Substitutions in a minibinder directed at Treponema RimI

The target is the ribosomal protein S18 acetylase RimI from Treponema, possibly a single domain of the full protein. The site combines its N-terminus, two loops and nearby helices and strands.

Target sequence: MICNIKRITAVDSKIDSIFSELSFLRTEYPEFYSWFYDKVVPELSNGSREVFIAQTPLSFGKINGVLVLKNTNSEKKICTLYVDKESRLNGIGQRFIDIAFNELDTDKPLITVSDNRISDFSRLLKKNNFEIVDSLSNYYSENHVEYTFNGHLYLPENVKYA

Starting binder, 79 residues: SIIKYYIKKLRRLQRRLRKLLKEVERLKAEGADPKEIRKVEREAMRVYKEEQKVRRIAIKLLDENPEEWDKYDDDDNLN

Co-folded model of the target and the binder:
């Protein structure tokens, strides 16, 4: 892999650039803005959230990928695994999985993938022995299915009925 | 096949680029002559630009033939 991986702190100057790179997720996850700024960023300082970026050293600050983890006693989760489309075939996805296994101290971390993106992730997840265990309608947004691997999400009241 | 040709070329360029970048790191850590560091950095940039061109071609070919992704998506070549 020719990208460097960097851990991001809560005061890093790149925080807004990371959000901007991930902002396309707002269409699929309506609470993405508040989740990122009100939960992820503040929790970086105590280690219950972890953020990594992949950057080519020769691309002058382009963010080629983003990894967001939740690491608590009760939850070992890959929250976001993003690789820029033009940055594929560079091993970034596998390197992020390897980091997640190491940081979360498990080879079976929870990940969830929307029906819109399952085909993009299926190769990486299959290669790394992720096992689908559930599917949830309307968990994050209406008319979408969220597939879970290696674990379960807590069901909010409205999803339990559906 | 043309996809196999470009993937093999891409992996060769990625291997060379990784070696050049490690050499830059080594030279900087040793406090080497800045002229020597710049020479290796220029070669790394040349290889990087070629790698970018070949990567874009390989991605385009695989996107046009999505059934081929499983054959060539080998993230371990550089690790």
């Amino acid at each position: 892999m020719i990208c460097n991986i960097k851990r991001i702190t809560a005061v890093d100057s790149k925080i807004d650039s990371i959000f901007s790179e991930l902002s396309f997720l707002r269409t699929e996850y309506p609470e993405f803005y508040s989740w990122f700024y009100d939960k992820v960023v503040p929790e970086l300082s105590n280690g219950s959230r972890e953020v990594f970026i992949a950057q080519t050293p020769l691309s002058f600050g382009k963010i080629n990928g983003v990894l967001v983890l939740k690491n608590t006693n009760s939850e070992k989760k890959i929250c976001t695994l993003y690789v820029d489309k033009e940055s594929r075939l560079n091993g970034i996805g596998q390197r992020f999985i390897d980091i997640a296994f190491n940081e979360l101290d498990t080879d079976k971390p929870l990940i969830t993938v929307s029906d819109n993106r399952i085909s993009d992730f299926s190769r990486l997840l299959k290669k790394n022995n992720f096992e689908i265990v559930d599917s949830l309608s309307n968990y994050y947004s209406e008319n979408h299915v969220e597939y879970t691997f290696n674990g379960h999400l807590y069901l909010p009241e409205n999803v339990k009925y559906a | 096949s043309i996809i196999k040709y470009y993937i093999k070329k891409l992996r060769r360029l990625q291997r060379r680029l990784r070696k050049l970048l490690k050499e830059v790191e080594r030279l900087k850590a040793e406090g080497a002559d800045p002229k020597e560091i710049r020479k290796v950095e220029r070669e790394a940039m040349r290889v990087y630009k070629e790698e970018q061109k070949v990567r874009r071609i390989a991605i385009k070919l695989l996107d046009e033939n999505p059934e081929e992704w499983d054959k060539y998506d080998d993230d371990d070549n550089l690790n």

The starting binder surrounds target Leu89 with Ile7, Leu10, Ile59, Leu62 and Trp69. Its Leu21, Met45 and Tyr48 meet target Leu58, while Asp63 and Asp73 form salt bridges with target Arg88 and Arg123, respectively. All structures and binding changes here are computed, not measured. Substitutions are always in the binder, and each round builds on the running best.

Round 1 changes Leu21 to Tyr and Tyr48 to His, and predicted affinity is higher than at the start. Position 21, in the first helix, keeps target Pro57 and trades Leu58 for Ile2. His48, in the second helix, keeps target Leu58 but releases Thr56. The binder repositions, and its Gln14 gains a hydrogen bond to target Asn90. The tyrosine ring may suit the nonpolar surface of Ile2 and Pro57, though neither substitution is tested alone. Both are carried forward.

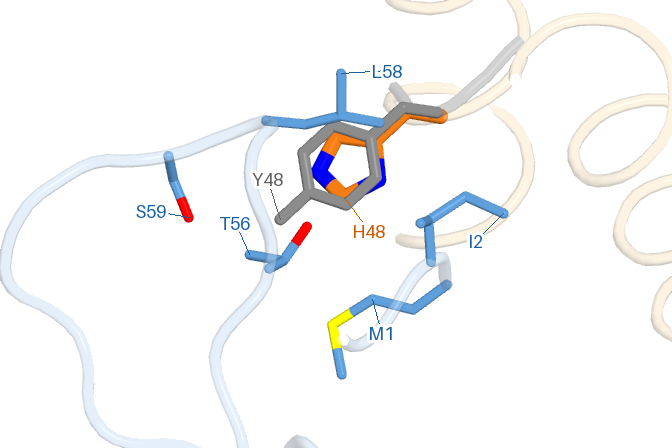
Tyr48 to His near target Thr56 and Leu58, with the old side chain gray, the new one orange and target residues blue. Each close-up shows one of several predicted models, with close polar atoms joined by dashes; only those that persist from model to model count as bonds in the text.

Round 2, Ile59 to Val with Leu78 to Ile, is predicted to be strongly destabilizing for binding. In the second helix, the shorter valine retains target Arg88 and Leu89 but loses Glu86. In the C-terminal tail, Leu78 grazes target Leu81, Val83, Asp120 and Phe121, whereas isoleucine makes no lasting contact. Both changes plausibly reduce surface coverage, and neither is kept.

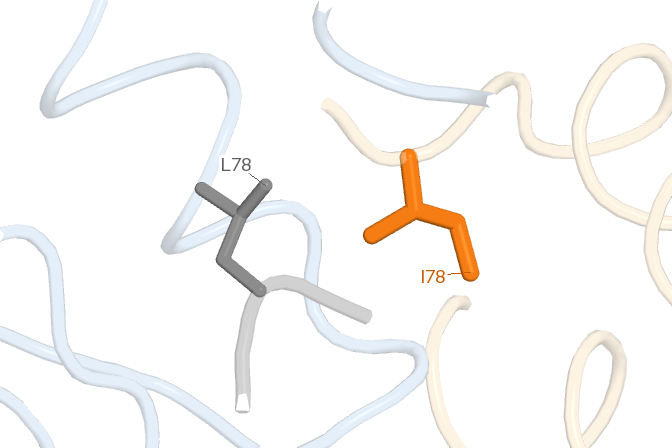
Leu78 to Ile, with the old binder overlaid on the new pose and no target residue near enough to draw.

Round 3 changes Asp74 to Val and Asp75 to Ile, and modelled binding is greatly impaired. Tail position 74 stays free of the target, and position 75 loses a faint contact with target Gly93 and Gln94. Binder Glu51 also loses its hydrogen bond to the target Met1 backbone. The new hydrophobic groups apparently find nothing to bury against, and the pair is dropped.

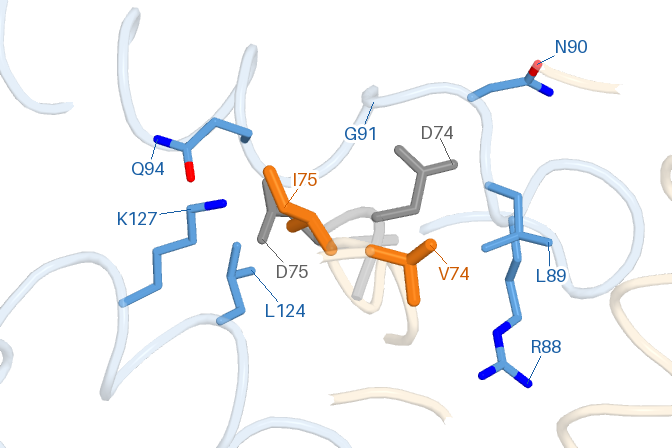
Asp74 to Val and Asp75 to Ile, with target residues including Gly91, Gln94 and Lys127.

With Met45 to Phe and Asp76 to Tyr in round 4, the binder is expected to bind less avidly. Phe45 only brushes target Leu58, which the flexible methionine covers. Tail position 76 moves from target Arg88 to Arg123 and Leu124. Binder Ile59 also leaves Arg88, and Asp63 switches its salt bridge from Arg88 to Lys85. The losses around Arg88 may outweigh the gains, and the running best stands.

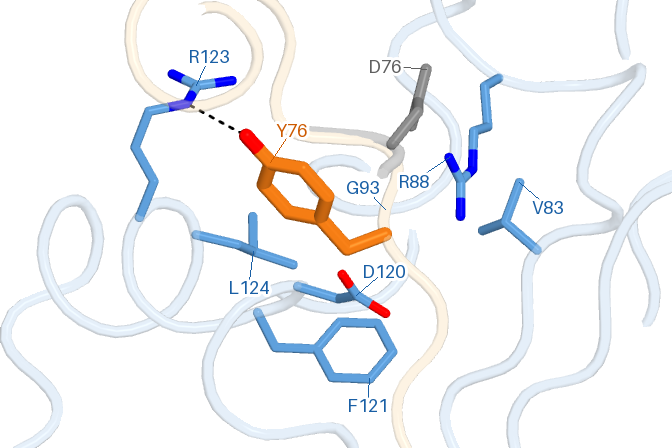
Asp76 to Tyr among target Arg88, Arg123 and Leu124.

Following Asp63 to Ser and Asp73 to Asn in round 5, the complex shows severely impaired predicted binding. In the running best, Asp63 pairs with target Arg88 and Asp73 lies against Arg123. The variant cannot be placed reliably, so its contacts are unknown. Removing negative charge beside these arginines is a plausible cause, and both aspartates are retained.

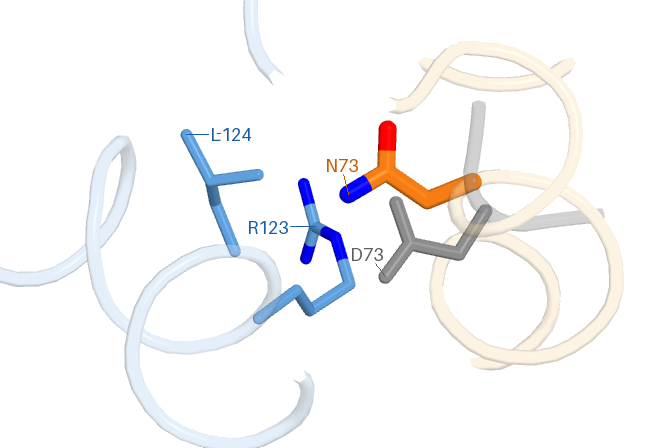
Asp73 to Asn beside target Arg123 and Leu124, with the variant overlaid on the earlier pose.

In round 6, Tyr21 to Phe with Arg55 to Leu makes for a much worse predicted binder. Phenylalanine removes the hydroxyl from the ring contacting target Ile2 and Pro57. Leucine cannot reproduce the hydrogen bond from Arg55, in the second helix, to the target Glu86 backbone. That loss may matter, but no dependable binding mode emerges to confirm it. Neither change is kept.

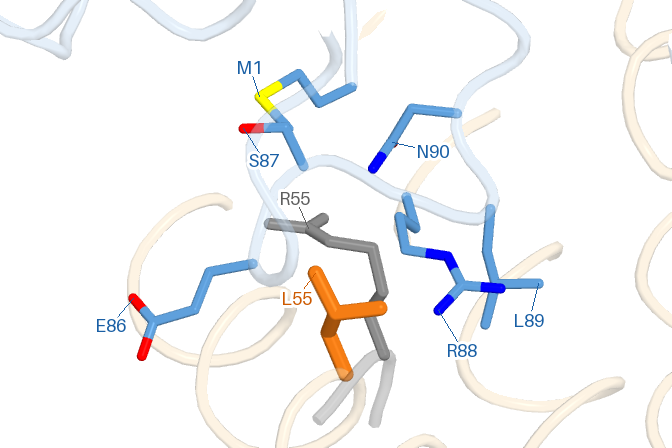
Arg55 to Leu beside target Glu86, Leu89 and Asn90.

Round 7 changes Asp76 to Glu and Asn79 to Ile, and computed affinity is lower than that of the running best. The longer Glu76 leaves target Arg88 and only skims Asn90 and Gly91, while the terminal residue loses target Tyr82. Binder Asp63 gains a salt bridge to target Lys85, apparently too little to offset a looser tail. The pair is discarded.

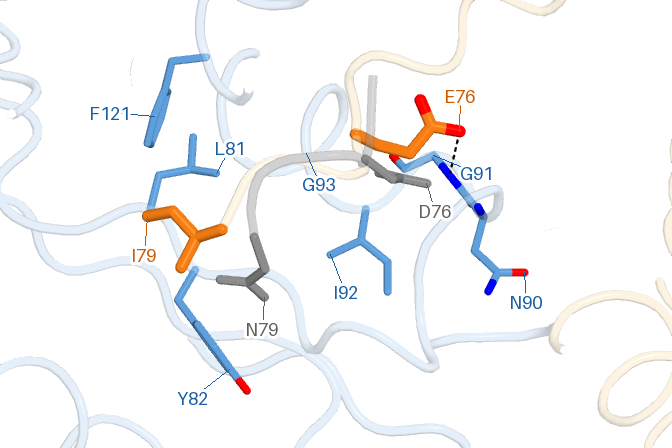
Asp76 to Glu and Asn79 to Ile near target Tyr82, Asn90 and Gly91.

Round 8, Ala58 to Phe with Asp73 to Gln, is predicted to destabilize binding severely. Binder Ala58, in the second helix, lightly contacts target Leu89, and Asp73 adjoins target Arg123. The variant's placement is too uncertain to assign contacts. A ring may crowd the side chains around Leu89, and glutamine again removes the charge at position 73. The running best is unchanged.

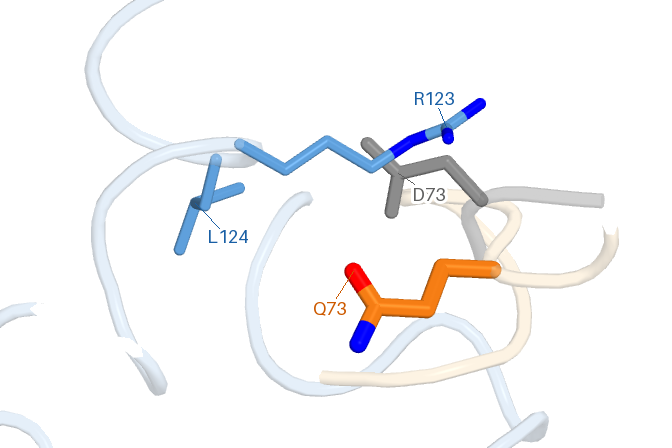
Asp73 to Gln beside target Arg123 and Leu124.

Round 9 changes Tyr21 to Met and Asp76 to Tyr, and modelled binding is impaired. Met21 contacts target Leu58 in place of Ile2 and Pro57, and Tyr76 meets target Leu89 in place of Arg88. Binder Leu17 loses target Met1, and Arg55 moves its hydrogen bonding from Glu86 to Arg88 and Asn90. A weaker hold on the target's N-terminus may contribute. Both changes are dropped.

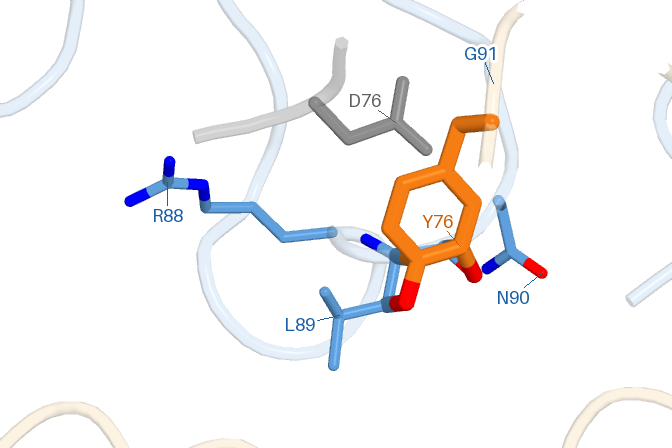
Asp76 to Tyr near target Arg88 and Leu89, with the old binder overlaid on the new pose.

With Tyr21 to Leu and Asp76 to Glu in round 10, the binder is expected to bind less avidly. The restored leucine keeps target Pro57 but not Ile2, and Glu76 has no persistent partner. The binder moves, and its Leu17 and Glu51 both lose target Met1. As in round 9, a nonaromatic residue at 21 accompanies poorer coverage of the N-terminus, although position 76 also changes both times. The running best stands.

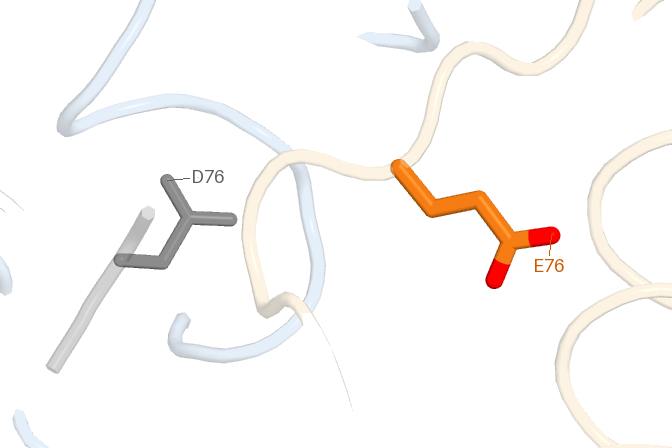
Asp76 to Glu, with the old binder overlaid on the new pose and no target residue within drawing range.

Following Ile59 to Leu and Leu78 to Glu in round 11, predicted binding is greatly impaired. Leu59 keeps the same partners, target Glu86, Arg88 and Leu89. Glu78 abandons the largely nonpolar patch around target Phe121 for a salt bridge with Lys127. The binder is displaced, and its Asp63 separates from target Arg88. The new ion pair seems a poor exchange, and the variant is set aside.

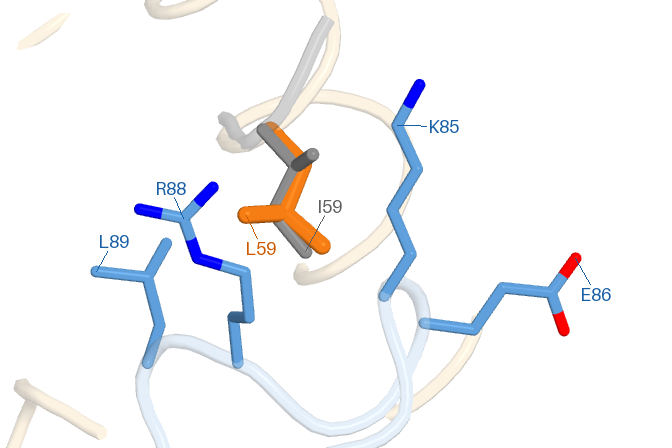
Ile59 to Leu beside target Glu86, Arg88 and Leu89.

In round 12, Leu17 to Lys with Asp75 to Glu makes for a far worse predicted binder. Leu17, in the first helix, rests against target Met1, Ile2 and Leu58, while Asp75 is peripheral. No reliable complex is obtained, but a charge among these hydrophobic residues is the likelier problem. Neither substitution is retained.

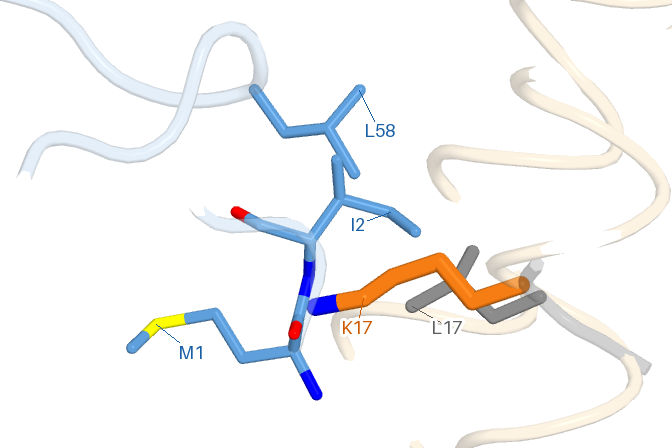
Leu17 to Lys near target Met1, Ile2 and Leu58, with the variant overlaid on the earlier pose.

Round 13 changes Met45 to Leu and Asn79 to Glu, and computed affinity is lower. Like phenylalanine earlier, Leu45 makes only marginal contact with target Leu58, suggesting that methionine's flexible reach fits better. Glu79 loses target Tyr82. A salt bridge from binder Asp63 to target Lys85 reappears, again without a net benefit, and the pair is dropped.

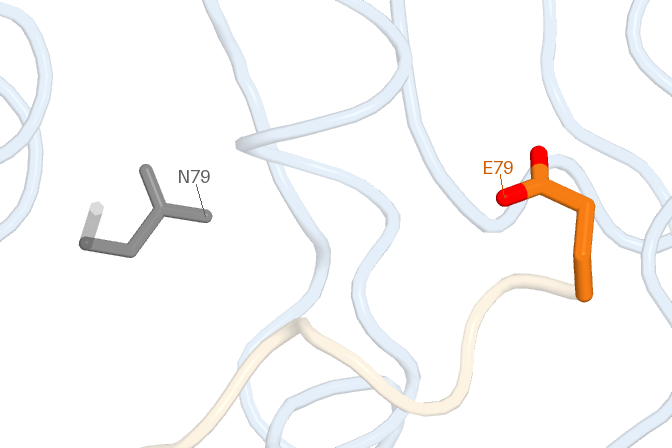
Asn79 to Glu, with the old binder overlaid on the new pose and no target residue close enough to show.

Round 14, Ala58 to His with Leu62 to Met, is predicted to be strongly destabilizing for binding. Both second-helix positions keep their contacts with target Leu89, faint for 58 and fuller for 62. However, binder Leu10 loses Leu89, Leu17 loses Met1 and His48 loses target Leu58. Extra bulk may disturb the fit, though the local contacts do not explain so large a drop. The running best stands.

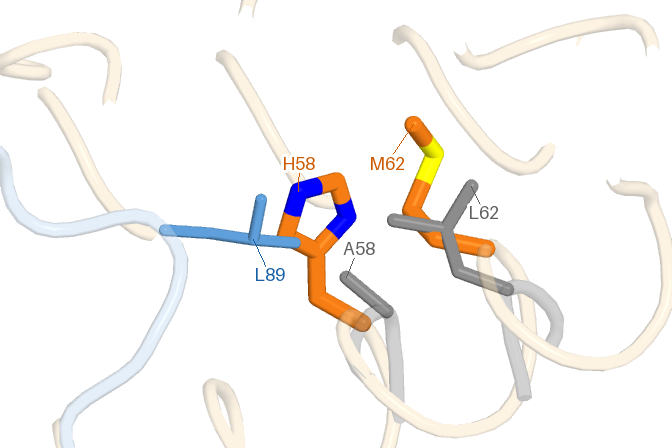
Ala58 to His and Leu62 to Met around target Leu89.

Round 15 changes Ala44 to Val and Leu78 to Phe, and modelled binding is improved. Val44, in the second helix, makes fuller contact with target Leu58 than alanine does, and binder Tyr21 now reaches that residue too. Phe78 settles against target Leu81, Val83, Gly93, Asp120, Phe121 and Leu124, a patch that leucine only grazes. Both larger side chains appear to fill available nonpolar space, and their contributions cannot be separated. Both are kept.

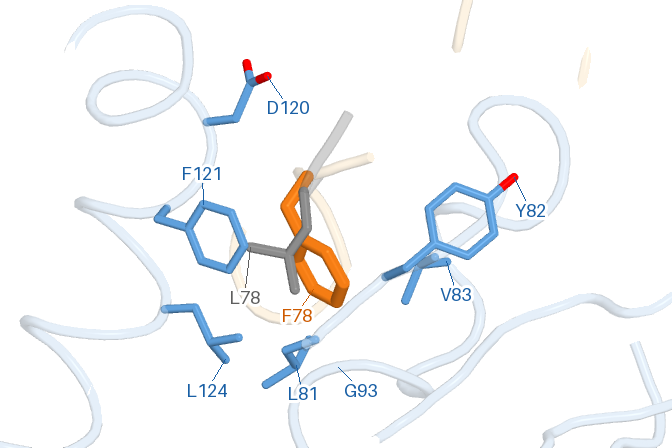
Leu78 to Phe among target Leu81, Val83, Phe121 and Leu124.

The overall best design carries Leu21 to Tyr, Ala44 to Val, Tyr48 to His and Leu78 to Phe. Its interface is modelled with confidence, and its predicted binding is far better than at the start.

Final sequence: SIIKYYIKKLRRLQRRLRKLYKEVERLKAEGADPKEIRKVEREVMRVHKEEQKVRRIAIKLLDENPEEWDKYDDDDNFN

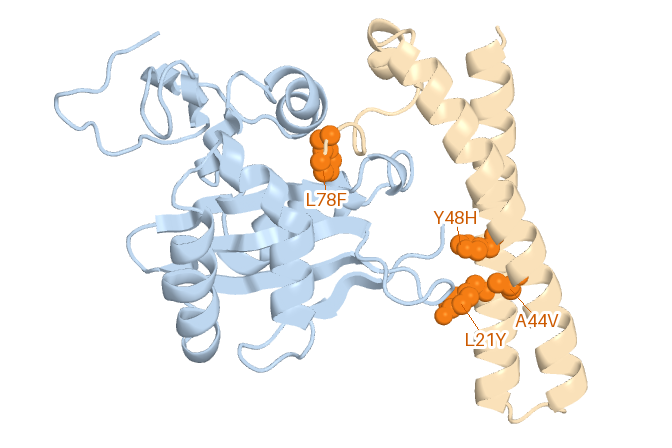
The final complex, with the target pale blue, the binder pale orange and side chains that differ from the start as orange spheres.

Because every substitution was tested in a pair, the preferences at single positions remain inferences. The predictions favor hydrophobic coverage of three regions. Target Leu89 is enclosed by binder Ile7, Leu10, Ile59, Leu62 and Trp69, with a small alanine at 58. Target Met1, Ile2, Pro57 and Leu58 are covered by binder Leu17, Tyr21, Val44, Met45 and His48. The patch around target Phe121 suits an aromatic ring at binder position 78.

They also favor keeping the binder's polar anchors: Arg11, Gln14 and Arg55 hydrogen bonding to the backbone of target Glu86 or Leu89, Glu51 at target Met1, Asp63 paired with target Arg88, and Asp73, Asp76 and Asn79 in the tail. They disfavor charge at 17 or 78, bulk at 58, hydrophobic residues at 74 and 75, and removal of the acidic groups near the target's arginines.